# Fitting a minibinder to a DUF7222 protein

How can a small protein cover oily side chains without stranding the charged groups beside them? That is the problem at this site on the DUF7222 domain-containing protein from Terasakiella brassicae, where aromatic rings lie among acidic residues and loop backbone. All structures and binding outcomes here are computed, not measured.

Target sequence: MTTATEQSRLITVLDDIIQNDPHSMKAHIAQIIMDHDAPENYLSNILNYGCVCGCVPEMIYYSDTHAFYDQYYYEIEELRQSFEEEIGCAIEVQYDLKNFFAWFAFEHTAYQIANEAELDF

Starting 81-residue minibinder: LIEEFIRFIKRRVEFSSDGDDEDFEKAAEAAKEALKKKEKGDSDGSELKEALIAFLEAAIKVSEDEEIAEFFKKIADKLLQ

Each candidate is made from, and compared with, the best design so far, called the template, and its substitutions carry forward only if it ranks higher. Substituted residues are always the binder's, and the partners they touch are the target's.

## Helix 4 and the surface around target L97

Q: What does R7->L + F71->Q + K78->Q do? R7 grazes target Y111, while F71 and K78 have no lasting partners.

A: It is expected to enhance affinity and becomes the template. Q71 and Q78 hydrogen-bond to the backbone of D96 and E92, respectively, and lie against nearby hydrophobic residues. L7 makes no stable contact, so the glutamines are plausible contributors, though neither is tested alone.

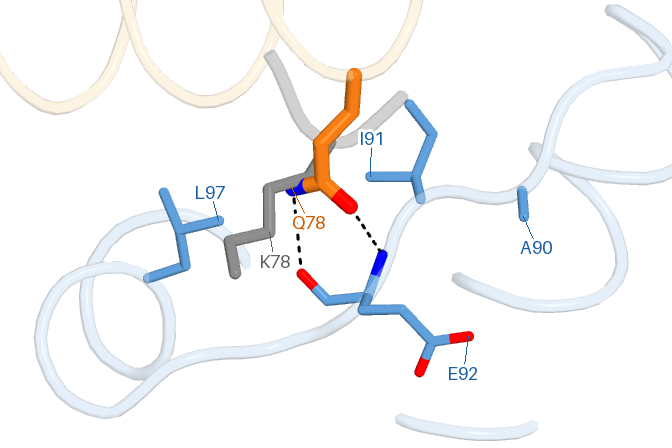
K78->Q near target I91 and E92, with the old binder overlaid on the new pose (old side chain gray, new orange, target blue). These views use one predicted model apiece and draw its polar contacts as dashes; the text follows the consensus of the predictions, so the two can differ.

Q: Binder F72 rests on target F100, and I75 on I91, L97, F100 and F101. How does F72->T + I75->Y fare?

A: It ranks far lower. T72 loses F100, Y75 trades L97 for F83, and binder Q71 loses its backbone bond. Removing one ring while adding bulk nearby probably unseats helix 4.

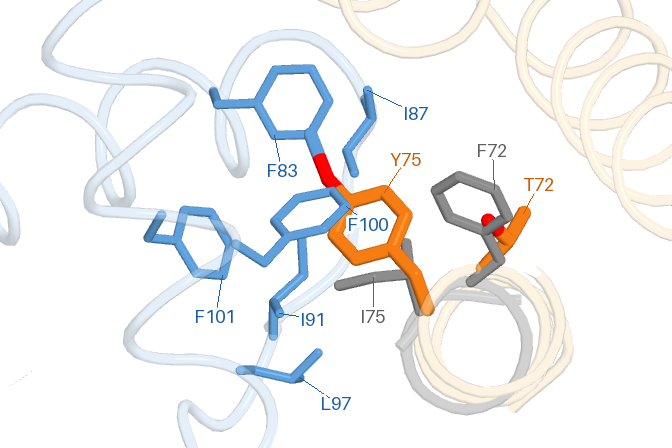
I75->Y and F72->T with target F83, L97, F100 and F101.

Q: What follows from K74->I, given that K74 forms a salt bridge with target D96 and touches L97?

A: It is predicted to be tolerated, ranking about the same, so the template stays. I74 lies against both residues, and nonpolar contact may offset the lost charge pair.

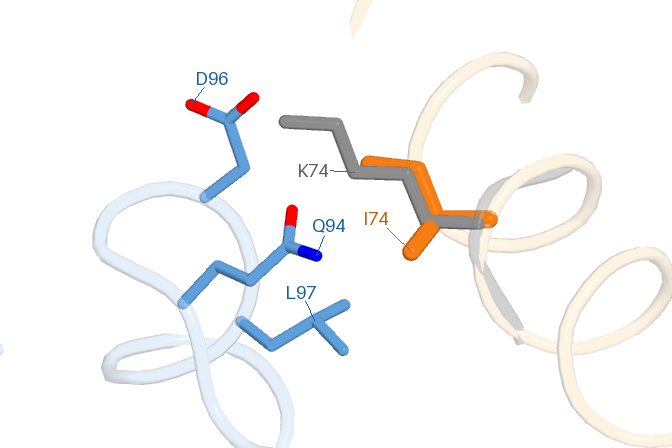
K74->I beside target D96 and L97.

Q: What about I2->K + K74->W + I75->W? I2 touches target F83, E86 and I87, K74 pairs with D96, and I75 sits against F100 and its neighbors.

A: The set is computed to be highly unfavorable. No reliable binding arrangement emerges, so contacts cannot explain the result, although two tryptophans could crowd the interface.

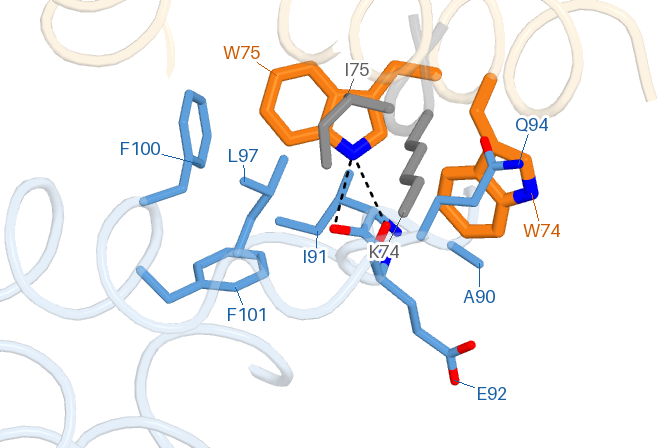
I75->W and K74->W near target I91, L97, F100 and F101.

## Helix 1 and the target's aromatic face

Q: Binder F8 contacts target F100, W103, F104 and E107, R12 meets V52 and W103, and F15 covers V52 and C53. Where does F8->M + R12->F + F15->M rank?

A: It ranks lower. M8 loses E107, F12 adds F100, and M15 keeps both partners. Flexible methionines may cover this surface less well than flat rings, but helix 4's hydrogen bonds also rearrange.

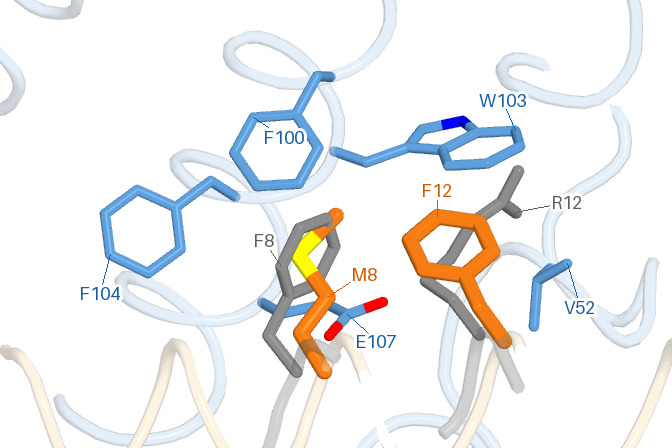
F8->M and R12->F with target V52, F100, W103 and F104.

Q: Does L1->M matter? The N-terminal leucine touches target L79, S82, F83, F104 and H108, and its backbone bonds to E86.

A: The substitution is predicted to be advantageous and joins the template. M1 keeps all these partners except H108. No added contact explains the gain, though an unbranched chain may settle more easily here.

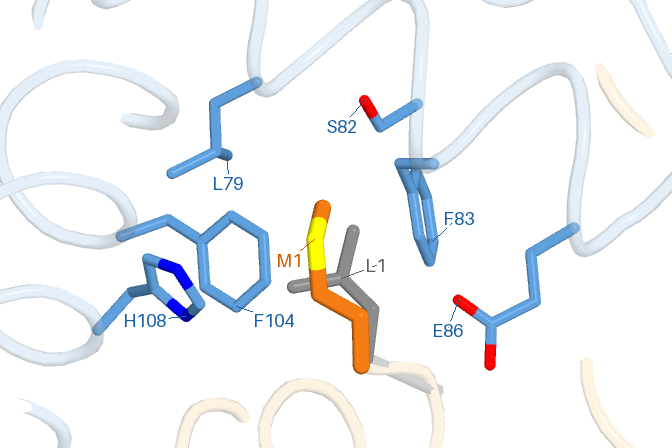
L1->M among target L79, S82, F83 and F104.

Q: What comes of F8->L + K49->F + Q78->L? F8 lies on the aromatic face, K49 touches target C89, and Q78 meets I91 and bonds to E92's backbone.

A: This candidate is expected to reduce affinity sharply. The binder shifts, with L8 off the aromatic face, F49 on I87, and L78 on L97 and F100. Losing both a ring and a backbone hydrogen bond may remove what holds it in register.

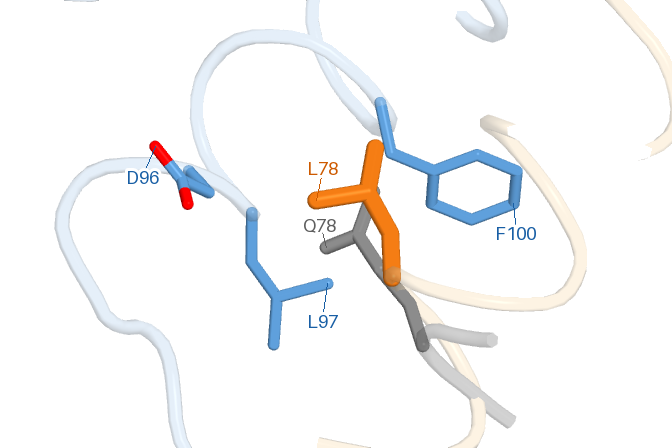
Q78->L near target D96, L97 and F100, with the old binder overlaid on the new pose.

Q: Binder F8 and I75 both meet target F100 and its neighbors, from different helices. How does F8->I + I75->M compare?

A: It ranks far below the template. I8 retains only F100 and F104, and M75 only L97 and F100. Both remain hydrophobic, which suggests that shape matters as well as oiliness.

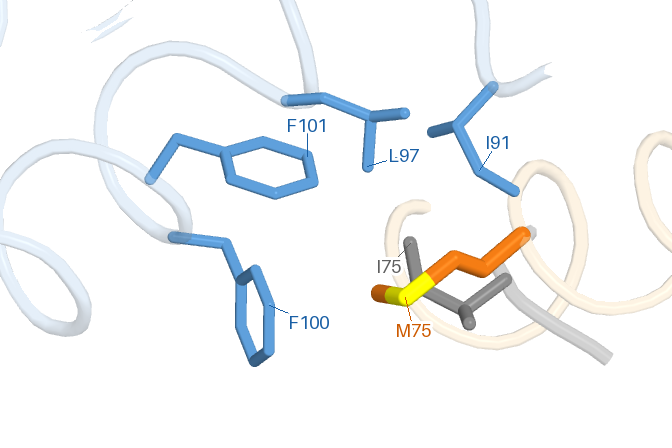
I75->M with target I91, L97, F100 and F101.

Q: What is the effect of M1->I + D21->S + E67->Q? M1 nestles among target L79, S82, F83 and F104, D21 has no regular partner, and E67 hydrogen-bonds to Y62.

A: It is computed to be unfavorable. Q67 preserves the bond and S21 stays unengaged, while I1 loses S82 and leans on E86, making position 1 the main suspect.

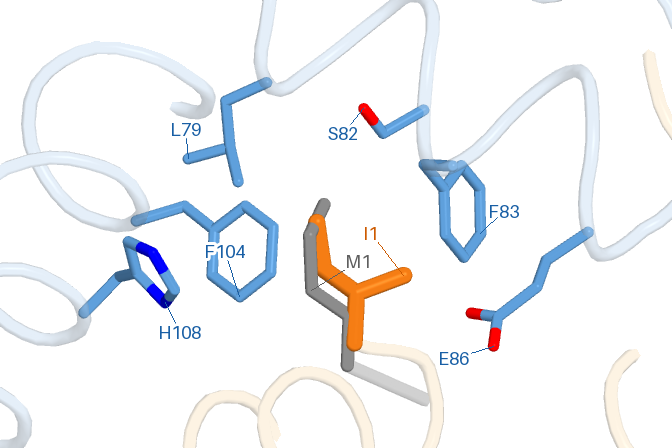
M1->I near target L79, S82, F83 and E86.

Q: And M1->I alone, starting from those same contacts?

A: It also ranks lower, so this substitution carries a cost by itself. I1 again loses S82, and binder I2 loses its backbone bond to E86. Branching next to the backbone probably fits poorly here.

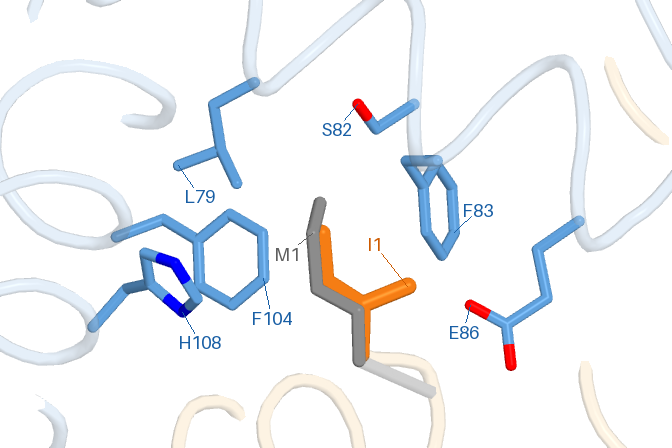
M1->I alone, with target S82, F83, E86 and F104.

## The rim near target E107 and H108

Q: Binder E4 bonds to target H108 and touches Y111, while F72 and I75 share F100. What happens with E4->Y + F72->W + I75->V?

A: The combination is predicted to be severely damaging. Y4 adds F104 and E107, and W72 keeps F100, but V75 gives up I91, L97 and F101. The shorter valine may leave a gap that extra rim contact cannot repay.

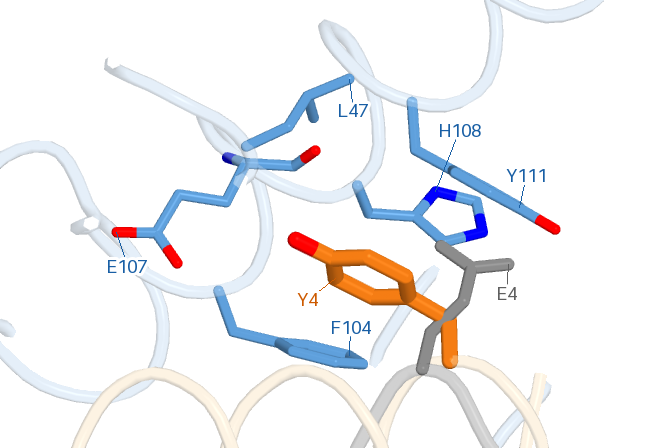
E4->Y beside target F104, E107, H108 and Y111.

Q: How does E4->R + F15->A + V62->N turn out? E4 meets target H108 and Y111, F15 covers V52 and C53, and V62 has no consistent partner.

A: Affinity is expected to fall. R4 keeps only Y111, A15 just brushes C53, and N62 remains unengaged. Binder R11 also loses its salt bridge to E107, so several losses could contribute.

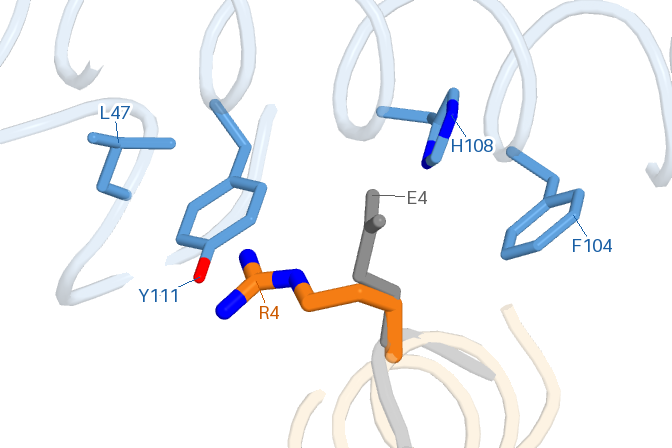
E4->R near target H108 and Y111.

Q: What does E4->Q + R11->L bring? E4 bonds to target H108, while R11 bonds to L47's backbone, touches N48 and Y49, and pairs with E107.

A: It ranks lower. Q4 preserves the glutamate's contacts, but L11 reaches only Y49. The likely cost is that leucine can supply neither a hydrogen bond nor a countercharge.

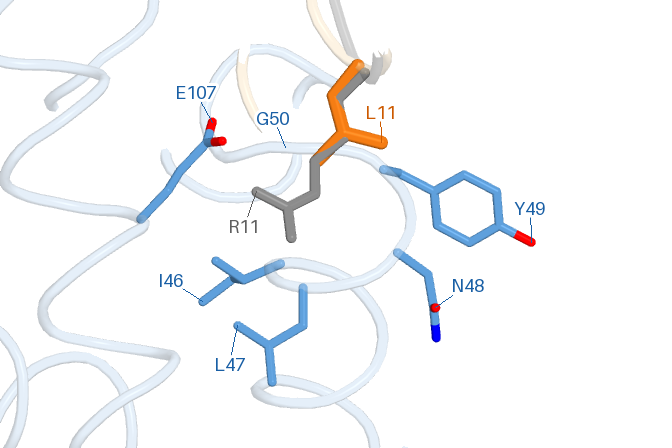
R11->L with target L47, N48, Y49 and E107.

Q: And E4->Q + R12->L, where E4 bonds to target H108 and R12 lies on V52 and W103?

A: This pair is computed to be favorable and enters the template. Q4 touches H108 and Y111 without the hydrogen bond, and L12 adds F100 to arginine's partners. Leucine plausibly suits these nonpolar surroundings better, although neither substitution is isolated.

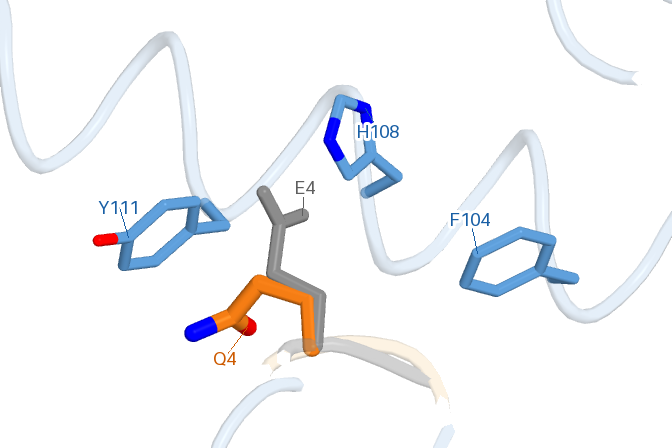
E4->Q beside target F104, H108 and Y111.

Q: Binder I2 contacts target E86 and I87, Q4 meets H108 and Y111, and E67 bonds to Y62. Where does I2->L + Q4->M + E67->F land?

A: It ranks much lower. L2 adds F83, M4 keeps its partners, and F67 touches Y62 and N99 but cannot hydrogen-bond. Binder Q71 also loses a bond to N99, so the ring may be covering polar groups without satisfying them.

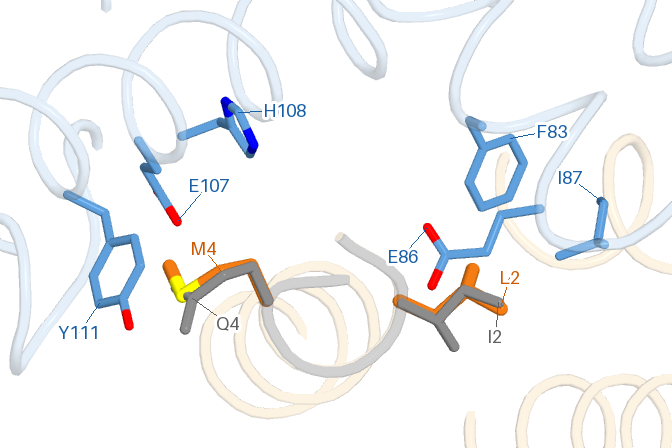
I2->L and Q4->M with target F83, E86, I87, H108 and Y111.

Q: What does Q4->R do by itself, replacing a glutamine that rests on target H108 and Y111?

A: It is predicted to be damaging. R4 loses H108, and binder R11 no longer lies against L47. A long cation may fit poorly here and disturb the nearby arginine.

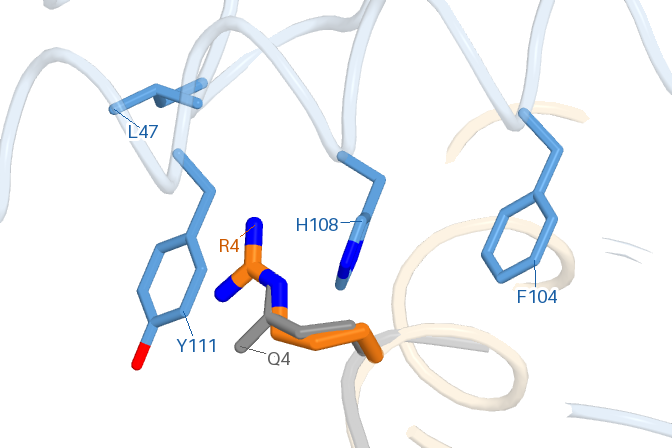
Q4->R near target L47, H108 and Y111.

## Helix 3 and the loop at target G88

Q: How does G45->K + K49->R + K74->I fare? G45 has no stable partner, K49 skims target I87, G88 and C89, and K74 pairs with D96 and touches L97.

A: It ranks higher and becomes the template. K45 hydrogen-bonds to the backbone of E85, and R49 to that of I87 and G88, while I74 keeps only L97. Since K74->I alone is neutral on an earlier template, the gain probably comes from the long donors reaching carbonyls where a target helix ends.

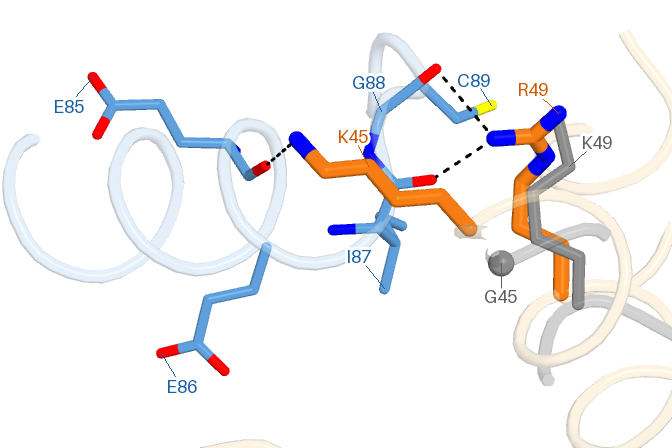
K49->R and G45->K with target E85, E86, I87, G88 and C89.

## The whole interface

This last template is the best design and ranks far above the start. It carries L1->M + E4->Q + R7->L + R12->L + G45->K + K49->R + F71->Q + K74->I + K78->Q.

Final sequence: MIEQFILFIKRLVEFSSDGDDEDFEKAAEAAKEALKKKEKGDSDKSELREALIAFLEAAIKVSEDEEIAEQFKIIADQLLQ

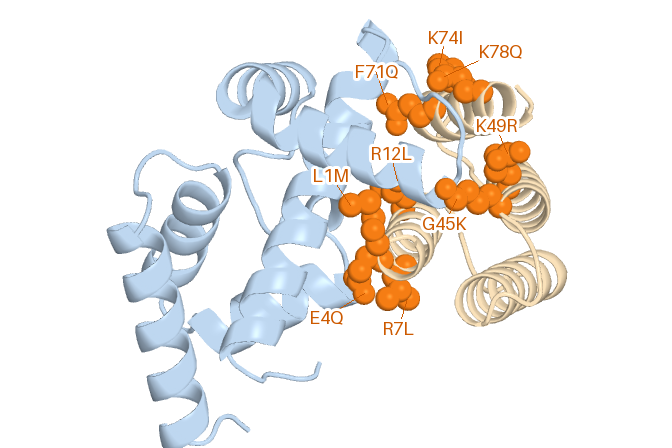
The final complex, with the target pale blue, the binder pale orange and side chains that differ from the start as orange spheres.

The predictions favor a closely fitted hydrophobic center, with binder F5, F8, I9, L12, F72 and I75 surrounding target F100 and its neighbors. At the ends of helix 1, they favor an unbranched methionine at position 1 and retain F15 over target V52 and C53.

Around that center, they favor polar side chains with specific partners. Binder R11 pairs with target E107 and binder E67 with target Y62, while binder K45, R49, Q71 and Q78 bond to the target's backbone.

They disfavor isoleucine at binder position 1 and arginine at 4, each tested alone. Replacing binder F8, R11, F15, E67, F72 or I75 also looks best avoided, though that evidence comes only from combined substitutions.